Mutating a minibinder against a bacterial Ig-like domain

An aspartate in a loop, just past a strand that carries an exposed leucine, marks this site on an Ig-like domain-containing protein from Gammaproteobacteria. The binder has 93 residues and meets the site with two helices. Nothing here has been made or assayed, so every structure and binding effect is a prediction.

Target sequence: AGVSAVTATINSSTQSQNVTFIADVRTAKIADLVVIKDGSEADGSTANTLRARVTDAFGNALAGQTVSVLADNGATVASTVTTEPDGTVEISVTSQTAGVSAVTASINNSTLSRDVTFIADVRTAQIADLVVIKDGSVADGAMANMLRARVTDAFGNALAGQTVSVMAGNGATTAPTVITEPDGTLEISVTSQT

Starting binder: SQLDENARTIFLIVLKRQLDRLAKSADVERQTRLIKNFFLRFAADNPGVVKSPLFREKTREVVEASGKKHPAYREIFQSIFRFMEREMDKLAQ

Folding the sequences together gives this model.
């Protein structure tokens, strides 16, 4: 696509004219889909971004083309985006669900997918549940009662590797800290001689 | 239209992927909610596509194929399809 100068010459007589070729929208395809920003928090507002590039069959950039977009695993994306004059378009993706989300872009029968990752937001860590799983143990300093806690961010995403402070009253003994497992849970063992 | 055909095509691709993810997930109930919300958003953006009998037929085919691939999850997948069918029925009226 572009402007070509055509020059005609006979003897010393010369004339020149410009002609313009345009890209072929009938053959529009997703030529590229690239992750630009990844690893954003699953806070519903911090975006991961991708860039799609649309060309015709011969690689000519196609402006003004409507690209269909979907994201999985709870991620949010505009359902369509439109290419800029250079044939590219940015796709912004947000999510409240930690994990991998596939972003799929399509025009005509041309489809590409790329994965982006959203991470649980440690800044909003909370104890989402605390449940007694074993109760009524003998106060012999050895037999434990047991609790399970679940730690999530504000949107319920599990938070692994989080240090939780534990305290028991009435002279009972617990570890002072416990660290969450990969699924965001931890167990608390409590013993007492009283 | 070509735009509608594109939308249906990527919906089916993404649905299949999400059902596979559910079958590998420790939190089936959360994944089920995410798939249902995914459908509701798609339906809001593409009501004409979702009203089509072709869309219902193709969606059923994907759900049934996924159930064959993951037999232990067949009933959960069918429950998700019944949810989607109820929403499709509402739009068709």
């Amino acid at each position: 696509a572009g402007v070509s100068a055509v020059t005609a010459t006979i003897n010393s007589s010369t004339q020149s004219q410009n002609v313009t070729f345009i890209a072929d929208v009938r053959t529009a395809k997703i030529a590229d889909l690239v992750v630009i920003k990844d690893g954003s928090e699953a806070d519903g507002s911090t975006a991961n971004t991708l860039r799609a590039r649309v060309t015709d069959a011969f690689g000519n950039a196609l402006a003004g083309q409507t690209v269909s977009v979907l994201a999985d695993n709870g991620a949010t994306v505009a359902s369509t985006v439109t290419t800029e004059p250079d044939g590219t378009v940015e796709i912004s993706v947000t999510s409240q669900t930690a994990g991998v989300s596939a972003v799929t872009a399509s025009i005509n029968n041309s489809t590409l997918s790329r994965d982006v990752t959203f991470i649980a937001d440690v800044r909003t860590a909370q104890i989402a549940d605390l449940v007694v799983i074993k109760d009524g143990s003998v106060a012999d300093g050895a037999m434990a009662n047991m609790l399970r806690a679940r730690v999530t961010d504000a949107f319920g995403n599990a938070l692994a590797g989080q240090t939780v402070s534990v305290m028991a009253g009435n002279g009972a003994t617990t570890a002072p800290t416990v660290i969450t497992e990969p699924d965001g849970t931890l167990e608390i063992s409590v013993t007492s001689q009283t | 239209s070509q735009l509608d055909e594109n939308a249906r095509t990527i919906f089916l691709i993404v649905l299949k992927r999400q059902l596979d993810r559910l079958a590998k997930s420790a939190d089936v109930e959360r994944q089920t909610r995410l798939i249902k919300n995914f459908f509701l958003r798609f339906a809001a953006d593409n009501p004409g596509v979702v009203k089509s009998p072709l869309f219902r037929e193709k969606t059923r085919e994907v759900v049934e194929a996924s159930g064959k691939k993951h037999p232990a999850y067949r009933e959960i997948f069918q429950s998700i399809f019944r949810f989607m069918e109820r929403e499709m029925d509402k739009l068709a009226q």

The binder's first helix runs from the target's Asn108 past Leu70, the leucine, to Asp72, the aspartate. Its second helix also reaches Leu70, along with the target's Asn73, Thr76 and Asn157. Each mutant is built on the best design so far and compared with it.

Flagging L3V as probably indistinguishable from the starting design in binding. The binder's Leu3, early in the first helix, rests against the target's Thr66. The shorter valine gives that up and only grazes Ser68, which suggests that the contact contributes little. Leu3 stays.

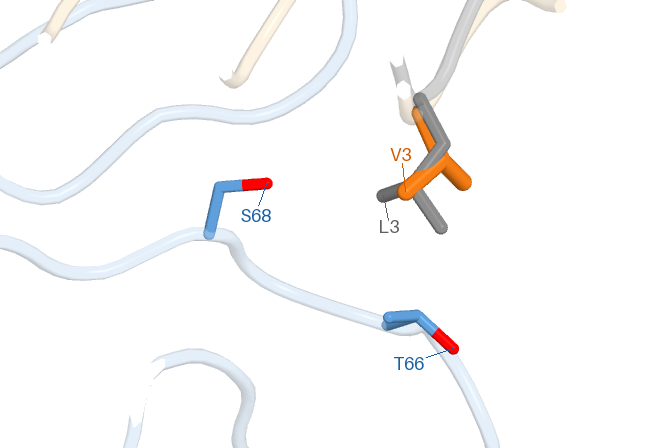
L3V beside the target's Thr66 and Ser68, with the old side chain gray, the new one orange and target residues blue. These views use one predicted model apiece and draw its polar contacts as dashes; the text counts only contacts that most of the models share.

My guess is that K24R leaves binding unchanged. Neither lysine nor arginine at this first-helix position keeps a steady contact with the target, and the charge is the same. A few contacts shift elsewhere with no apparent net effect, and Lys24 stays.

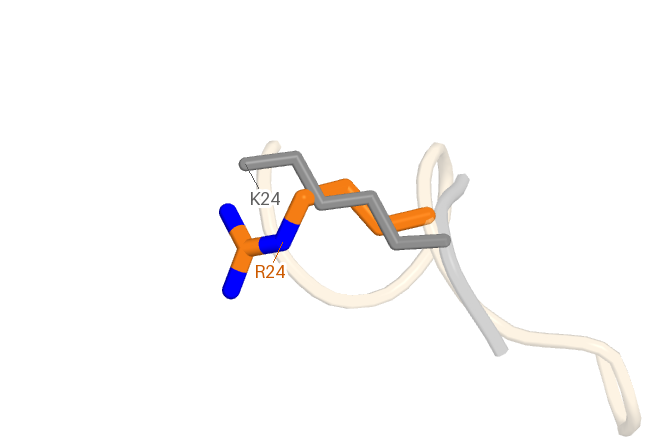
K24R, with no target residue near enough to be drawn.

Introduce I13R and the predicted binding hardly shifts. The binder's Ile13 just brushes the target's Thr111, while the longer arginine lies against it. The added contact brings no evident benefit, so the mutation is set aside.

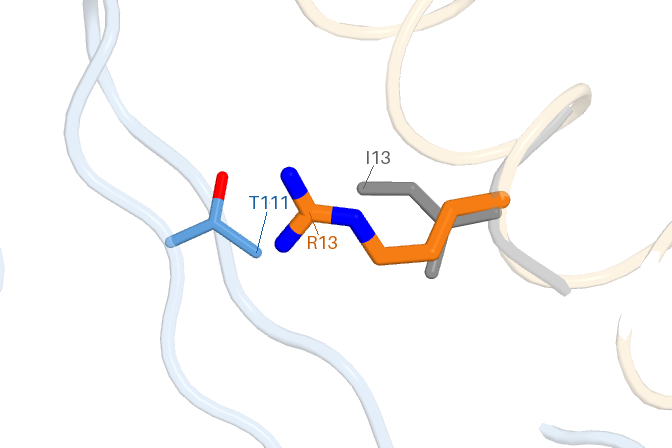
I13R next to the target's Thr111.

R21Q gets flagged as probably looser than the best design so far. The binder's Arg21, in the first helix, forms a salt bridge with the target's Asp72, leans on Asn73 and hydrogen-bonds to the backbone of Val100. Glutamine keeps only a hydrogen bond to Asp72. Being shorter and neutral, it presumably cannot replace arginine's reach or charge. Arg21 stays.

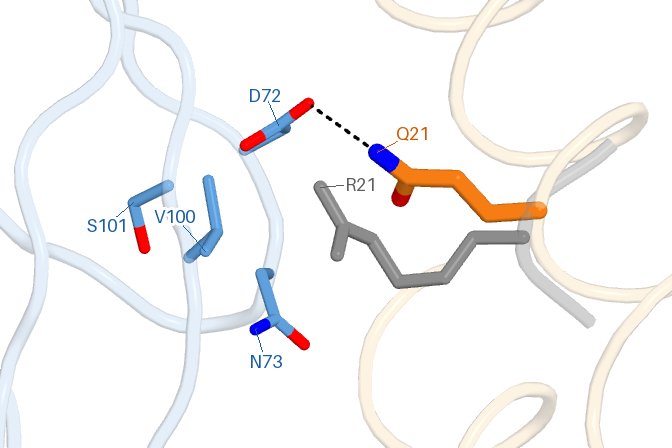
R21Q with the target's Asp72, Asn73, Val100 and Ser101.

I expect L3F to leave binding where it is. Phenylalanine sits against the target's Thr66 just as leucine does. Elsewhere, the binder's Asn6 gains a hydrogen bond to the target's Ser106, and its Arg41 loses one to Thr76. A larger side chain seems to matter no more here than a smaller one, and Leu3 is retained.

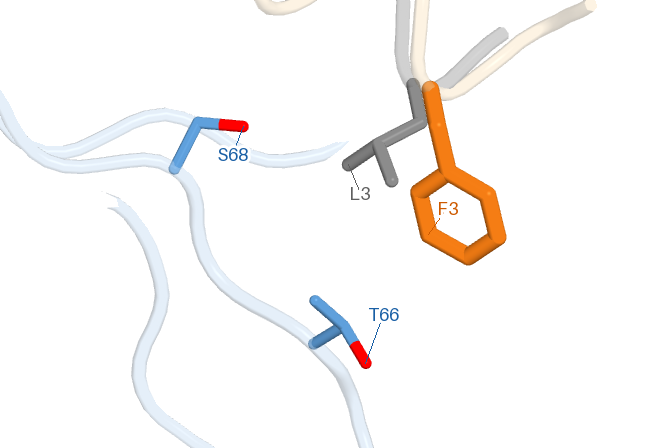
L3F near the target's Thr66 and Ser68.

Introduce V14T and what you get is an improvement in predicted binding. The binder's Val14, midway along the first helix, touches the target's Leu70 and Asp72, whereas threonine touches only Asp72. Threonine has nearly valine's shape, with a hydroxyl replacing a methyl, and may be a better neighbor for a carboxylate. The contacts do not explain the gain, however: no new hydrogen bond appears, and those from the binder's Gln31 and Arg41 are lost. V14T is carried forward as the best design so far.

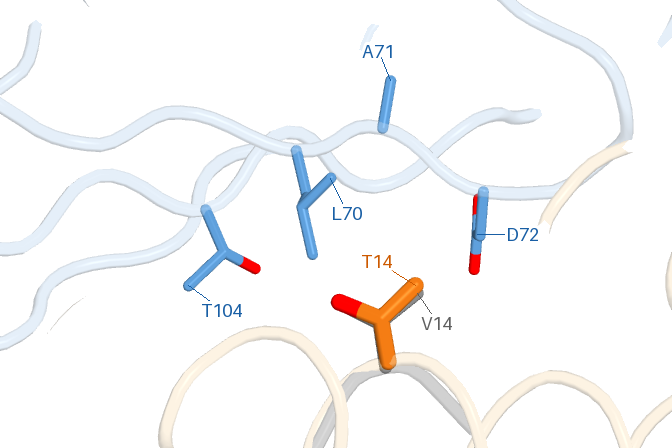
V14T among the target's Leu70, Ala71, Asp72 and Thr104.

Flagging F38Y as probably far looser than the V14T design. The binder's Phe38, in the second helix, makes a nonpolar contact with the target's Leu70. With tyrosine, the binder cannot be placed on the target with confidence, so there are no new contacts to read. The extra hydroxyl might lack room or a hydrogen-bond partner. Phe38 stays.

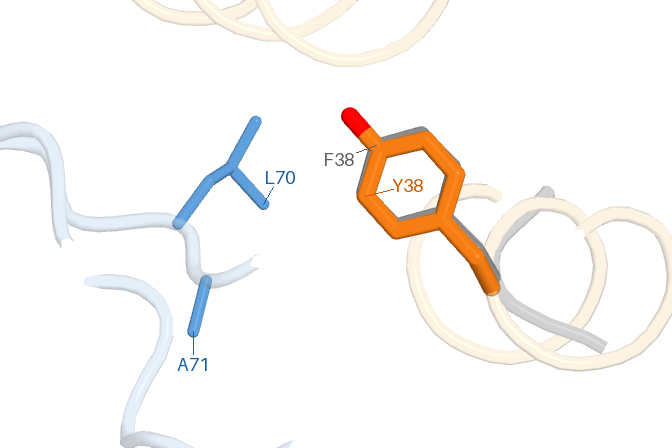
F38Y beside the target's Leu70 and Ala71.

My guess is that F42I weakens binding. The binder's Phe42, one turn beyond Phe38, also meets the target's Leu70. Isoleucine still touches that leucine, but the binder's Asp45 loses contact with the target's Ser79. Perhaps the smaller, branched side chain fills the space less well and lets this end of the helix shift. The mutation is dropped.

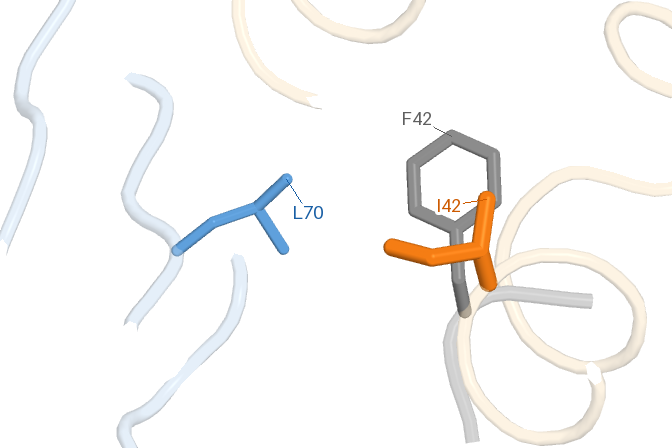
F42I against the target's Leu70.

Introduce Q2E and you get no real shift in computed binding. The binder's Gln2 lies against the target's Asn108, which glutamate only skims. Nearby, the binder's Asn6 trades its own contact with Asn108 for a hydrogen bond to the backbone of Asn109. These changes may offset each other, and Gln2 stays.

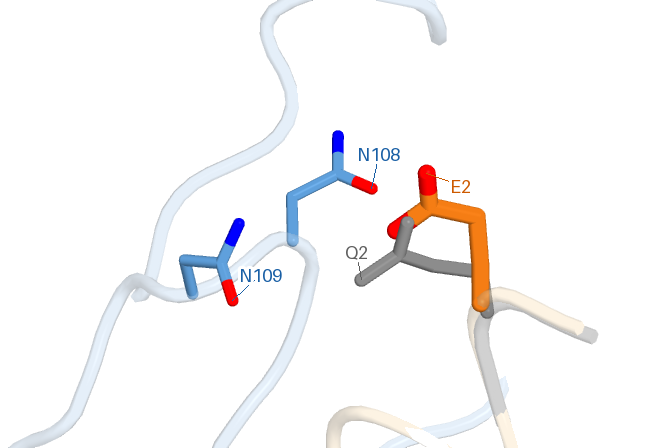
Q2E near the target's Asn108 and Asn109.

F38M is flagged as probably on a par with the best design so far. Methionine keeps the phenylalanine's contact with the target's Leu70. The binder's Phe11 and Thr14 now reach that leucine too, while Phe42 loses it. A flexible nonpolar side chain apparently serves as well as the ring, which fits the idea that tyrosine's hydroxyl is the trouble. Phe38 is kept.

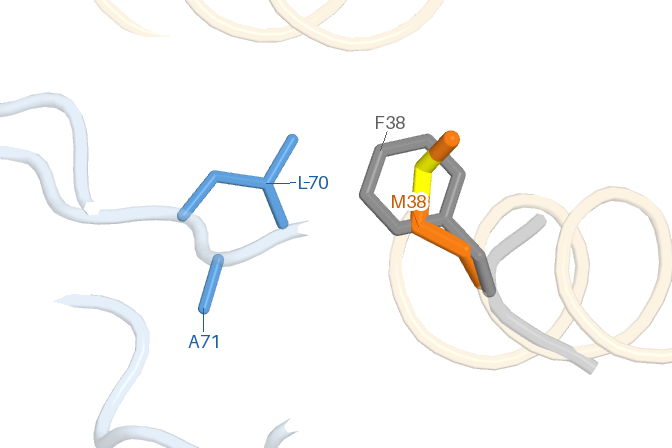
F38M beside the target's Leu70 and Ala71.

I expect I10L to weaken binding. The binder's Ile10, in the first helix, nestles among the target's Ser68, Val69, Leu70 and Thr104. Leucine keeps all of these and adds Ser106, but one turn away the binder's Asn6 loses its contact with Ile107 and its hydrogen bond to the backbone of Asn108. Leucine branches farther from the backbone and may nudge the helix out of place, so touching more residues need not mean a better fit. Ile10 stays.

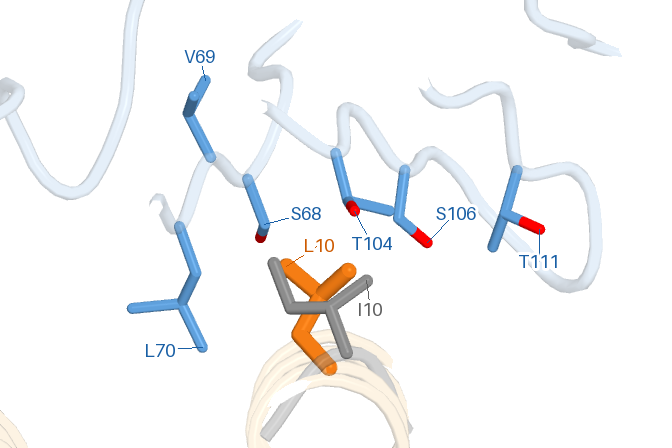
I10L with the target's Ser68, Val69, Leu70, Thr104, Ser106 and Thr111.

Introduce N6D and the modelled binding improves. In the V14T design, the binder's Asn6 lies along the target's Ser106, Ile107 and Asn108 and hydrogen-bonds to the backbone of Asn108. Aspartate keeps that bond and adds bonds to Ser106 and the backbone of Asn109. A carboxylate is a strong acceptor, and it likely suits the hydroxyl and backbone amides where this strand turns into a loop. The binder's Gln2 and Gln31 also gain hydrogen bonds, to Asn109 and Asn73 respectively. V14T+N6D becomes the best design so far.

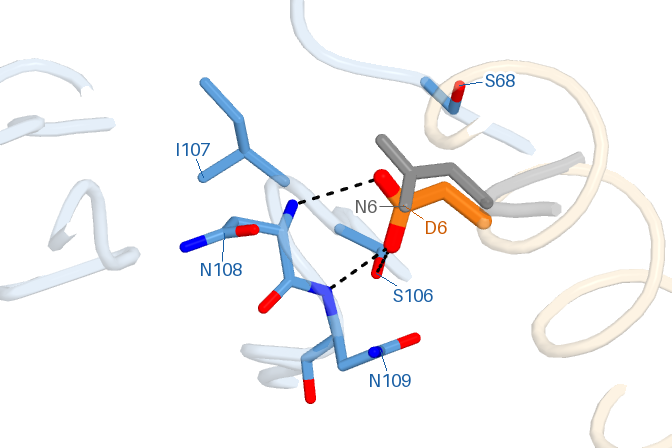
N6D with the target's Ser106, Ile107, Asn108 and Asn109.

Flagging D6Y as probably much looser than V14T+N6D. Tyrosine touches the target's Ile107 and Asn108 and hydrogen-bonds to the latter, but gives up the aspartate's bonds to Ser106 and the loop backbone. The binder's Gln2 also loses its hold on Asn108 and Asn109. The ring is probably too bulky for a spot that accommodates asparagine or aspartate. Asp6 stays.

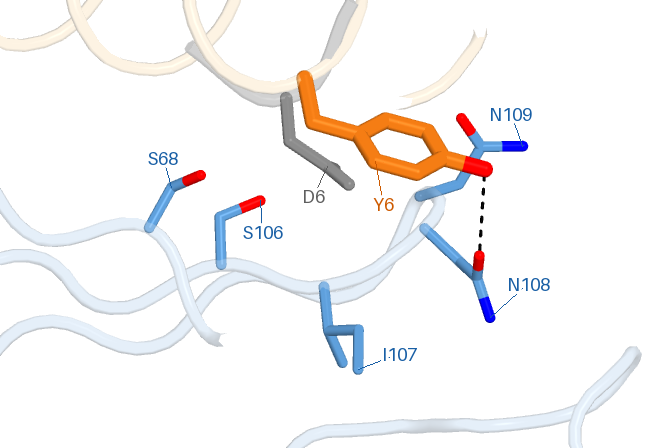
D6Y with the target's Ser106, Ile107, Asn108 and Asn109.

My guess is that R30T makes no real difference to binding. The binder's Arg30, in the second helix, hydrogen-bonds to the target's Asn157 and the backbone of Phe155 and Gly156. Threonine makes no lasting contact at all. Bonds from a flexible side chain at the rim may be worth little, since water can replace them. Arg30 is retained.

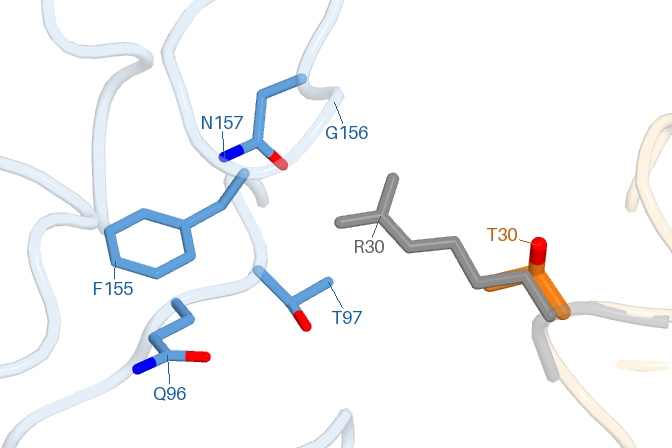
R30T near the target's Phe155, Gly156 and Asn157.

Introduce L3F again, now on V14T+N6D, and predicted binding stays about level. In this design the binder's Leu3 only grazes the target's Thr66 and Ser68, while phenylalanine settles against Thr66 and Thr80. Fuller contact at this end of the helix seems to earn nothing, and Leu3 stays.

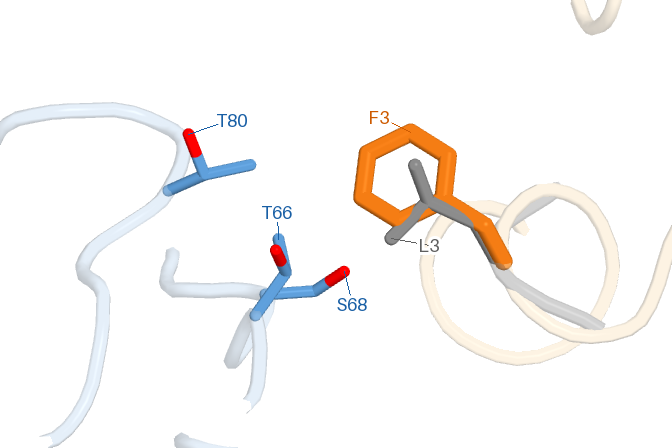
L3F with the target's Thr66, Ser68 and Thr80.

R17E gets flagged as probably far looser than the best design so far. The binder's Arg17, in the first helix, forms salt bridges with the target's Asp72 and Asp115 and lies against Ala102. Glutamate loses these and puts a negative charge close to Asp72, likely turning attraction into repulsion. Hydrogen bonds from the binder's Gln2 and Arg30 also go. Arg17 stays.

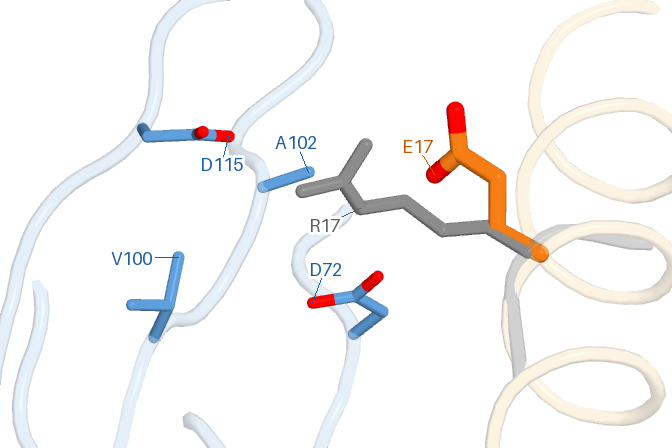
R17E with the target's Asp72, Val100, Ala102 and Asp115.

The best design overall is V14T+N6D. It is predicted to bind far better than the starting design, and its interface is modelled with confidence.

Final binder: SQLDEDARTIFLITLKRQLDRLAKSADVERQTRLIKNFFLRFAADNPGVVKSPLFREKTREVVEASGKKHPAYREIFQSIFRFMEREMDKLAQ

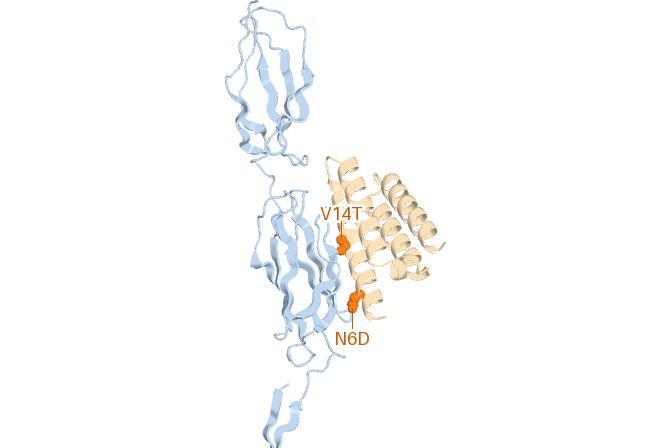
The whole final complex, with the target pale blue, the binder pale orange and the side chains that differ from the start as orange spheres.

For this target, the predictions favor a binder that meets Asp72 and Asp115 with positive charge, covers Leu70 with well-fitted nonpolar side chains, and offers a compact hydrogen-bond acceptor to Ser106 and the backbone of Asn108 and Asn109. On the binder, that means arginines at 17 and 21, isoleucine at 10, phenylalanine or methionine at 38, phenylalanine at 42 and aspartate at 6. Threonine is preferred to valine at 14, for reasons that remain uncertain. Binder positions 2, 3, 13, 24 and 30 tolerate the substitutions tried without gaining from them. The predictions argue most strongly against a negative charge at 17 and tyrosine at 6 or 38, and also against glutamine at 21, leucine at 10 and isoleucine at 42.